# Editing a helical minibinder against a DUF2807 protein

The binder covers a surface made mostly of strands, with loops at its edges, on a DUF2807 domain-containing protein from Fulvivirga. Serines and glycines line one part of this surface, while acidic, basic and amide side chains occupy much of the rest.

Target sequence: MKTIYTLLLLIAASSFSFGQKTENRSVSDFSEIVMNTSGSIYLSQGNSYQVTVEGDEGEIENLITEVKGNRLVIKRKKSFPLHNVNSKVKINITLPKLETIDVSSSGKIHGQNKFTTDNLQIGISGSGKVELEAESKELDLSISGSGKMTISGTANKVSAQVSGSGHITSTDLETKECRVNISGSGGCEVNVTESLNASVSGSGSIKYKGNPGKVKTNTSGSGRVRKI

The starting design is an 86-residue minibinder that meets the target with two helices.

Starting sequence: DEDEEEEDEELLRELMVRLKALMAQARQLAREIAEAAGGGGGDASPEEIKRLLRQLKHALRIIADVLDEMQEAYEELVERRRERAQ

Nothing here is measured in a lab: all structures are computed, and each effect is judged by how a model rates the predicted interface. Each mutant is made from the best design so far, called the incumbent, and compared with it.

## Leu52Tyr

Binder Leu52, on helix 2, only grazes target Arg179. What does a larger, aromatic tyrosine do here?

Result: The mutant ranks about the same, and Leu52 stays. Tyr52 lies against target Arg179 and hydrogen-bonds to it, while binder Arg51 loses a hydrogen bond to the backbone of target Leu139. The gain and loss may offset each other.

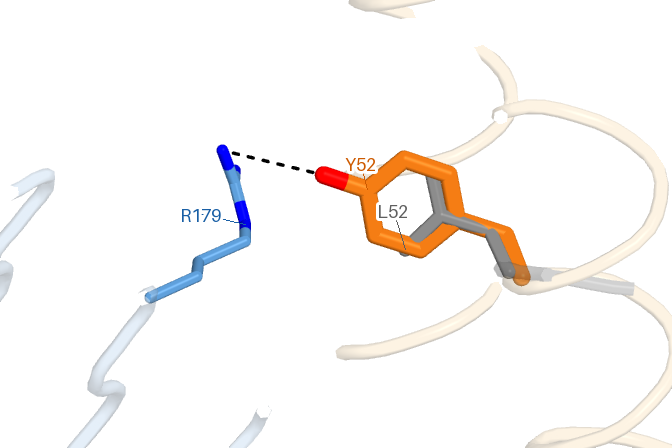
Leu52Tyr beside target Arg179, with the old side chain gray, the new one orange and the target blue. These views use one predicted model apiece and draw its polar contacts as dashes; some don't hold up in repeat predictions, and the text doesn't count them.

## Arg54Gln

On helix 2, binder Arg54 forms salt bridges with target Glu138 and Asp140. How does a polar but neutral glutamine compare?

Result: It ranks worse, so the arginine remains. The mutant cannot be placed reliably on the target, leaving its contacts unknown. The acidic pair probably favors a positive partner.

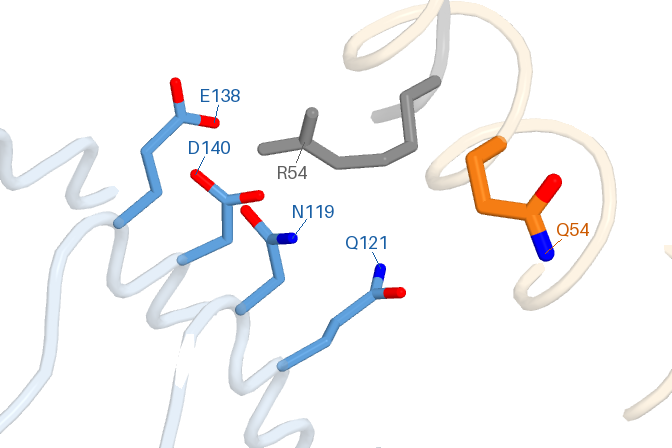
Arg54Gln with target Asn119, Gln121, Glu138 and Asp140.

## Leu52Ile

Isoleucine has the same size as binder Leu52 but branches closer to the backbone. Does that shape matter for a residue that just brushes target Arg179?

Result: The ranking hardly moves, and the incumbent stands. Ile52 makes no consistent target contact. Binder Arg18 gains contact with target Gly126, and binder Glu69 loses its hydrogen bond to target Asn36. Position 52 appears peripheral.

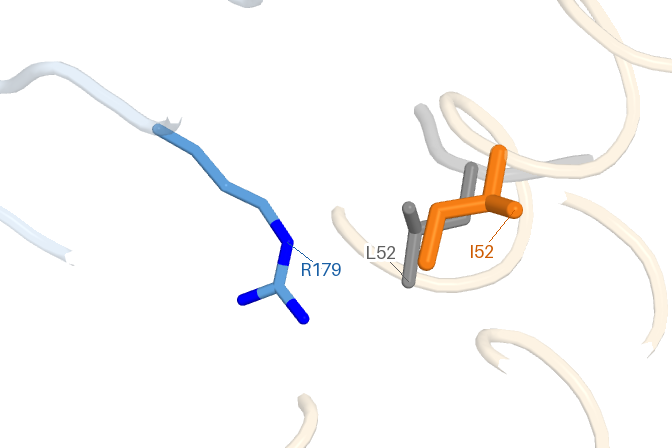
Leu52Ile with target Arg179.

## Arg18Tyr

Binder Arg18, on helix 1, rests against target Ser125 and hydrogen-bonds to its backbone. What happens with tyrosine in its place?

Result: The edit is expected to hurt and is dropped. No dependable bound arrangement emerges, so any explanation is tentative. A rigid ring may be unable to reach the target backbone as flexible arginine does.

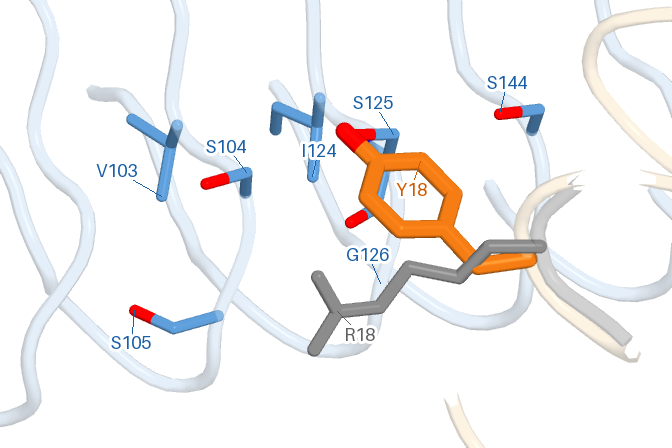
Arg18Tyr, laid onto the earlier design's pose, with target residues including Ser104, Ser125 and Gly126.

## Ala21Leu

The methyl group of binder Ala21, on helix 1, touches target Ser144. How does a bulkier leucine fare?

Result: This mutant ranks better and becomes the incumbent. Leu21 contacts target Ser163 as well as Ser144, probably filling space above these small side chains. The gain comes despite lost hydrogen bonds from binder His58 to target Gln121 and from binder Glu69 to target Asn36.

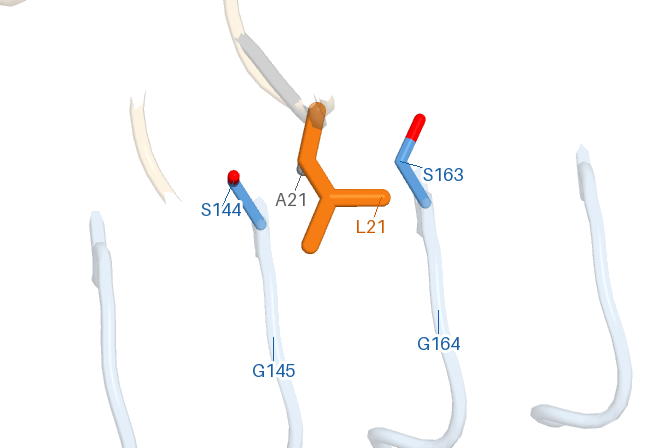
Ala21Leu with target Ser144, Gly145, Ser163 and Gly164.

## Leu52Tyr with Leu21 in place

Binder Leu52 still makes only glancing contact with target Arg179. Does tyrosine behave differently in the new incumbent?

Result: The two designs are about level, and the edit is left out. Tyr52 leans on target Arg179, now without a hydrogen bond. Extra contact here seems to count for little.

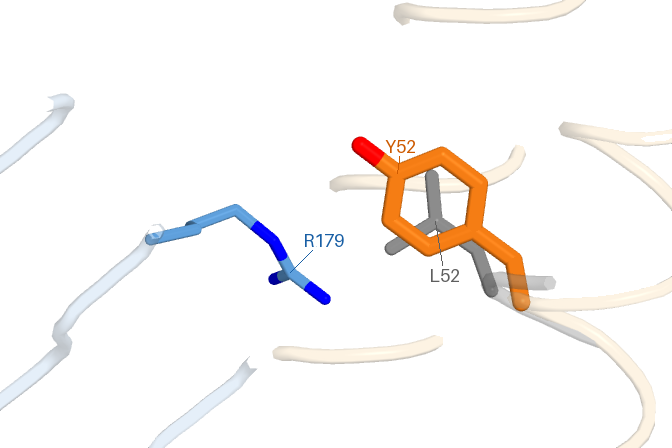
Leu52Tyr next to target Arg179.

## Glu72Ser

Farther along helix 2, binder Glu72 skims target Lys78. What follows from swapping it for a small, neutral serine?

Result: Little changes, so Glu72 is retained. Ser72 also just brushes target Lys78, suggesting that the negative charge contributes little.

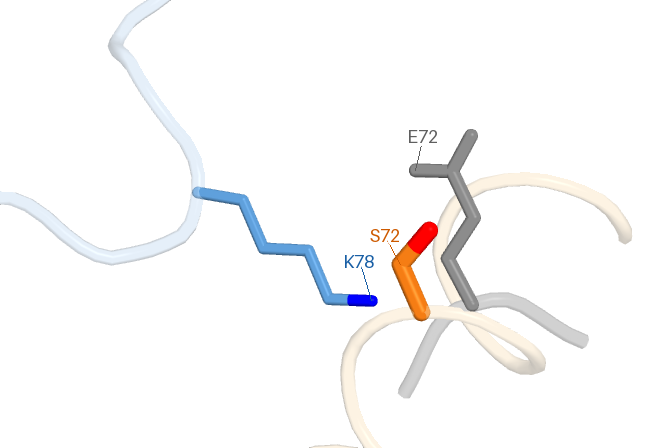
Glu72Ser with target Lys78.

## Glu7Val

Near the start of helix 1, binder Glu7 touches and hydrogen-bonds to His83 in a target loop. How does hydrophobic valine compare?

Result: The edit is expected to be neutral and is not adopted. Val7 sits against target Leu82 instead, perhaps trading a polar contact for a nonpolar one of similar value.

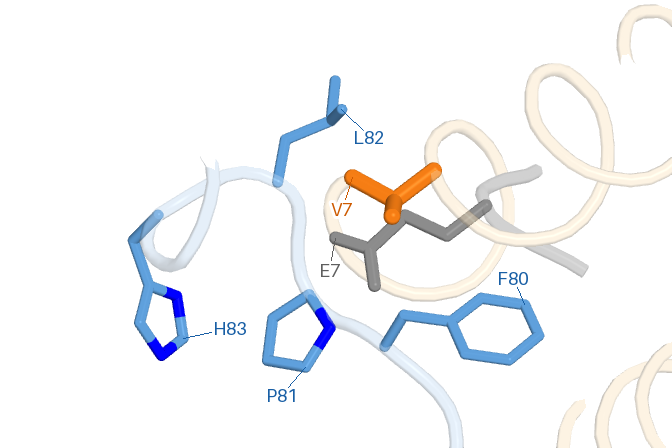
Glu7Val with target Phe80, Pro81, Leu82 and His83.

## Arg54Lys

In the incumbent, binder Arg54 lies against target Gln121 and pairs with target Glu138 and Asp140. What does lysine, also positive, do here?

Result: The mutant is expected to be a weaker binder, and Arg54 stays. Lys54 loses the salt bridges and only grazes target Asn119 and Gln121, although binder Arg18 gains a hydrogen bond to the backbone of target Ser104. Charge alone seems insufficient, and arginine's reach and broad guanidinium group probably matter too.

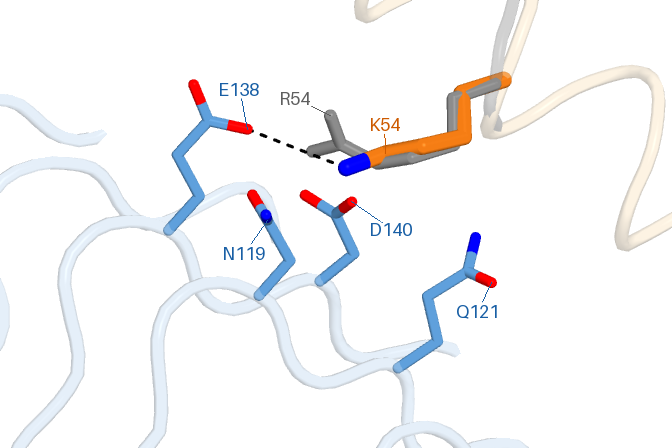
Arg54Lys with target Asn119, Gln121, Glu138 and Asp140.

## Leu21Asn

Binder Leu21 covers target Ser144 and Ser163. How does asparagine, similar in size but polar, suit these serines?

Result: Asparagine ranks worse, so leucine is kept. Asn21 still touches target Ser144, and its backbone hydrogen-bonds to target Ser163, but the packing against Ser163 is gone. Alanine also lacks that packing, which suggests that nonpolar bulk is what this spot rewards.

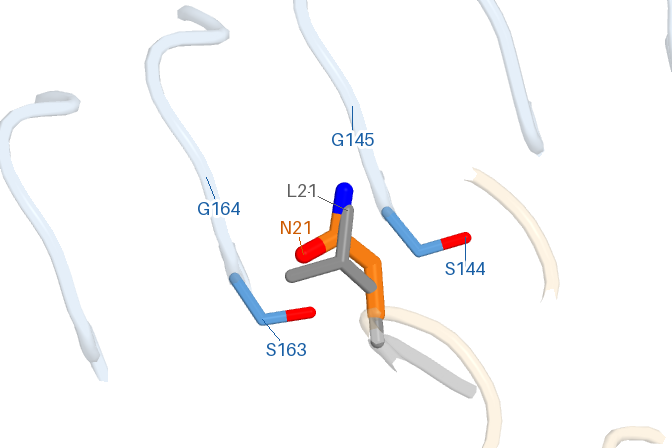
Leu21Asn with target Ser144, Gly145, Ser163 and Gly164.

## Gln25Asn

Binder Gln25, on helix 1, hydrogen-bonds to the backbone of target Ile143 and to target Ser163, which it also rests against. What happens when asparagine shortens the side chain by one carbon?

Result: The edit is expected to help and joins Leu21 in the incumbent. Asn25 keeps those hydrogen bonds and also bonds to target Ser144, while its backbone bonds to target Gln161. The backbone of binder Leu21 now bonds to target Ser163, and binder Gln28 meets target Asn181, though binder Glu32 loses its salt bridge to target Arg179. The shorter amide may let the helix settle more snugly onto the strands.

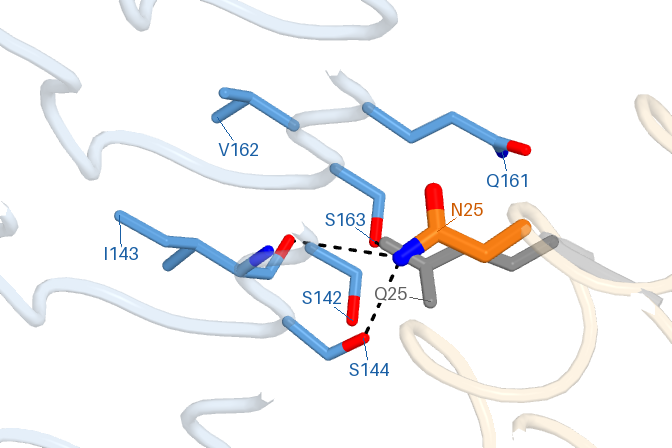
Gln25Asn with target residues including Ile143, Ser144, Gln161 and Ser163.

## Arg54Gln with Leu21 and Asn25 in place

Binder Arg54 still touches target Gln121 and bridges to target Glu138 and Asp140. With helix 1 altered, how does glutamine fare?

Result: It ranks far worse and is discarded. Gln54 retains only faint contact with target Gln121. Binder Glu32 regains its salt bridge to target Arg179, but binder Arg51 now sits near that like-charged arginine. As with lysine, losing the grip on the acidic pair is the likely cost.

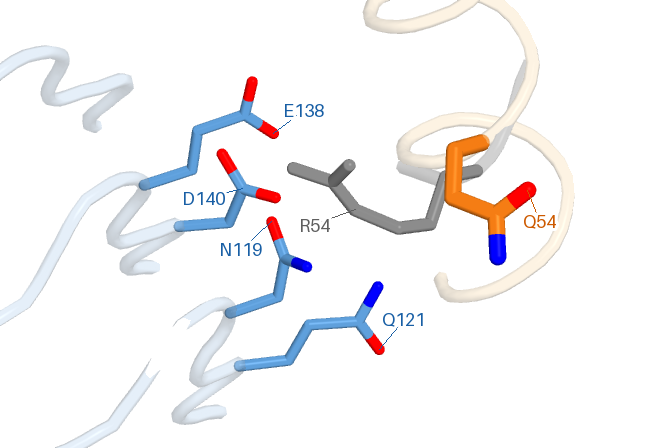
Arg54Gln beside target Asn119, Gln121, Glu138 and Asp140.

## Glu76Gln

Binder Glu76, on helix 2, scarcely reaches target Lys78. Does replacing its acid with an amide matter?

Result: The ranking is essentially unchanged, and Glu76 stays. Gln76 is just as marginal a partner for target Lys78, which may explain the tolerance. Binder Glu32 recovers its salt bridge to target Arg179, while binder Glu72 loses its packing against target Lys78.

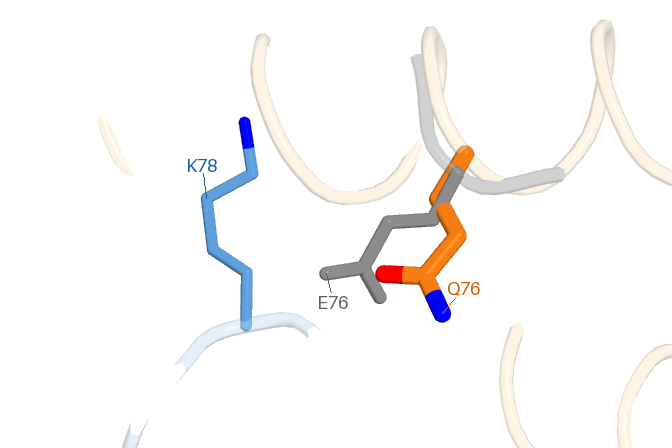
Glu76Gln with target Lys78.

## Arg61Glu

On helix 2, binder Arg61 forms a salt bridge with the target's Glu32 but also lies against like-charged target Arg71. What does reversing its charge do?

Result: A much weaker binder is expected, so Arg61 remains. Glu61 faces target Glu32 with a like charge, probably turning attraction into repulsion. Helix 1 also sheds contacts: binder Arg18 with target Gly126, binder Leu21 with target Gly164, and the hydrogen bond from binder Asn25 to target Ser163.

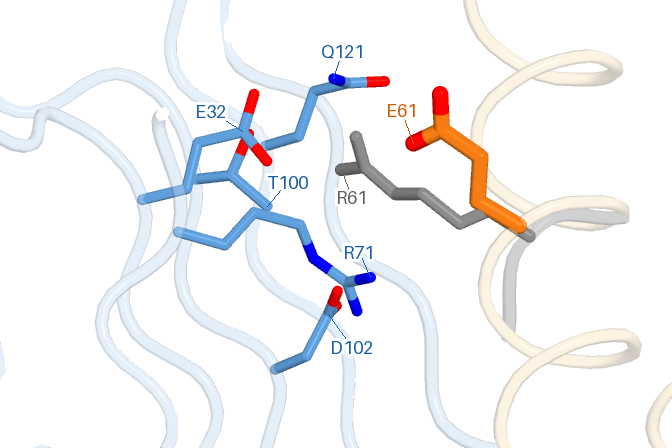
Arg61Glu with target residues including Glu32, Arg71 and Asp102.

## Arg51Asp

Binder Arg51, on helix 2, makes a salt bridge with target Asp140. How does a short, acidic aspartate fare?

Result: The edit is expected to hurt badly and is rejected. Asp51 pairs with target Lys157 but sits close to negative target Glu138. Binder Asn25 loses its hydrogen bond to target Ser163, and binder Gln28 and Arg54 lose packing against target Asn181 and Gln121, respectively. The new salt bridge apparently cannot make up for putting an acid beside an acidic patch.

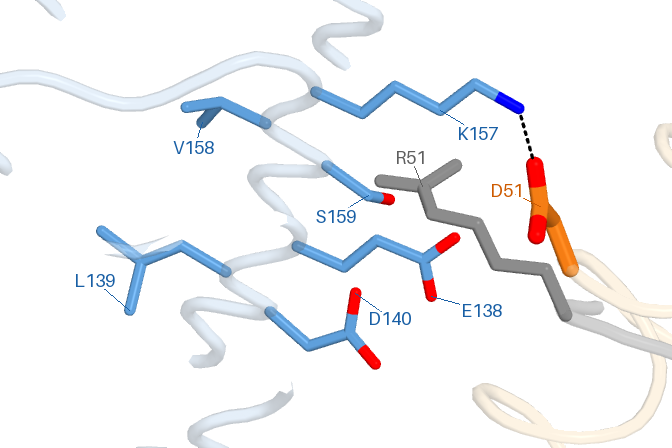
Arg51Asp with target residues including Glu138, Asp140 and Lys157.

## Glu48Trp

Binder Glu48, on helix 2, has no lasting contact with the target. What does a large tryptophan bring?

Result: The mutant ranks worse, and the incumbent holds. Trp48 only brushes target Arg179. Binder Arg51 gains packing and a hydrogen bond at target Lys157, the bond going to its backbone, while binder Glu72 loses packing against target Lys78. These contacts do not clearly explain the drop.

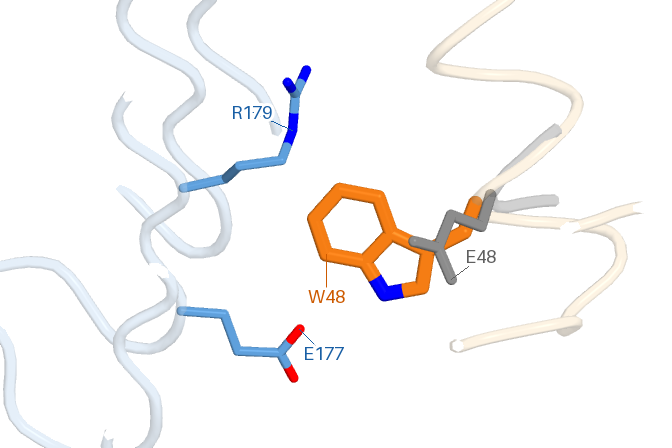
Glu48Trp with target Glu177 and Arg179.

## His58Leu

Binder His58, on helix 2, hydrogen-bonds to target Asp102 and nestles against it and target Gln121. How does nonpolar leucine compare?

Result: Leucine ranks far worse, and histidine is kept. Leu58 touches target Thr100 and Gln121 but cannot hydrogen-bond to target Asp102, probably the main cost. Binder Gln55 loses its hydrogen bond to target Ser159, binder Asn25 switches a bond from target Ser163 to Ser142, and binder Glu32 pairs again with target Arg179.

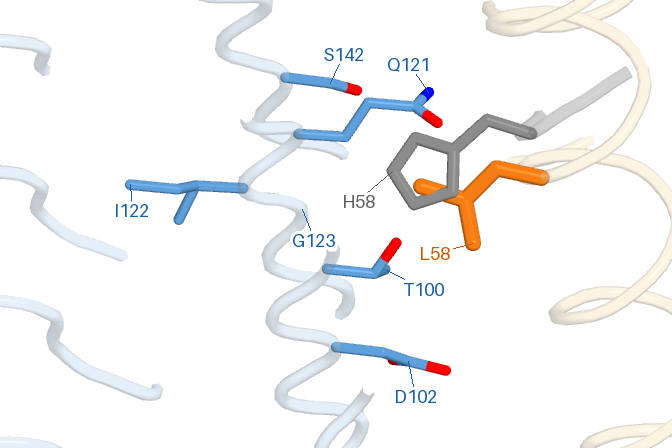
His58Leu with target residues including Thr100, Asp102 and Gln121.

## Ile62Met

Binder Ile62, on helix 2, sits against target Asp102. What happens with a longer, unbranched methionine?

Result: This mutant is expected to be a stronger binder and becomes the incumbent. Met62 keeps the contact with target Asp102 and extends across target Gly123, Ile124 and Ser125. Binder Glu32 regains its salt bridge to target Arg179, while binder His58 loses packing against target Asp102. The flexible chain probably fills the space left open above the glycine.

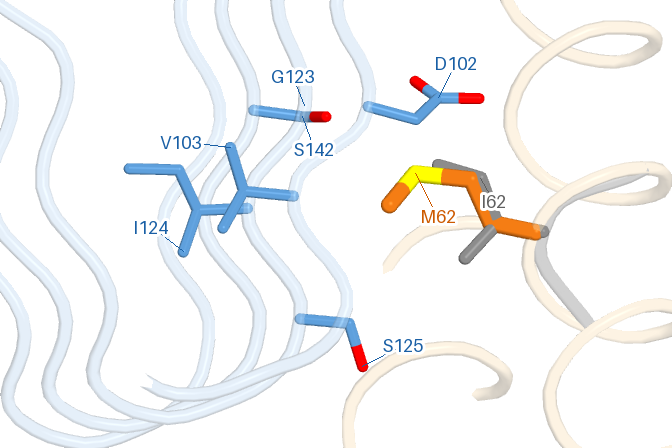
Ile62Met with target residues including Asp102, Gly123, Ile124 and Ser125.

## Ala21Leu, Gln25Asn and Ile62Met together

The best design overall carries these three edits and ranks far better than the starting design, with a confidently predicted interface.

Final sequence: DEDEEEEDEELLRELMVRLKLLMANARQLAREIAEAAGGGGGDASPEEIKRLLRQLKHALRMIADVLDEMQEAYEELVERRRERAQ

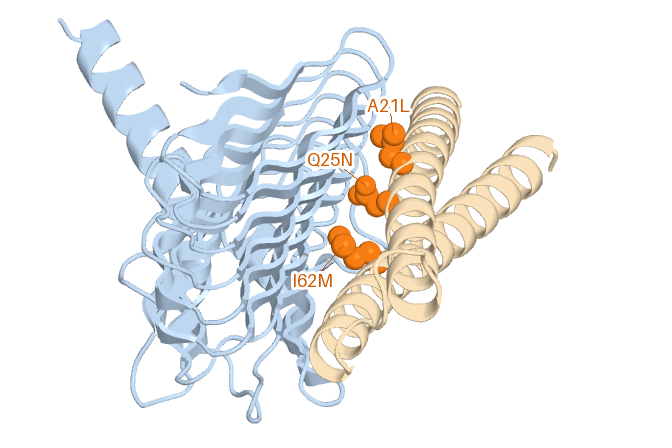
The final complex, with the target pale blue, the binder pale orange and the side chains from Ala21Leu, Gln25Asn and Ile62Met as orange spheres.

## What this target wants from a binder

Over the target's serines and glycines, the predictions favor a close fit. That means nonpolar leucine at binder position 21, flexible methionine at 62, and a short amide at 25 that can hydrogen-bond to backbone and serine hydroxyls. At binder position 18, arginine reaches the target backbone and is preferred to tyrosine.

Across the charged part of the surface, they favor matched polar partners on helix 2. Binder Arg51 and Arg54 meet target Glu138 and Asp140, binder His58 bonds to target Asp102, and binder Arg61 pairs with target Glu32. Binder Gln55 and Asp65 also make polar contacts, but their importance is untested.

Binder positions 7, 52, 72 and 76 tolerate the edits tried without a predicted gain. The predictions argue against acids at binder positions 51 and 61, glutamine or even lysine at 54, leucine at 58, asparagine at 21 and tryptophan at 48.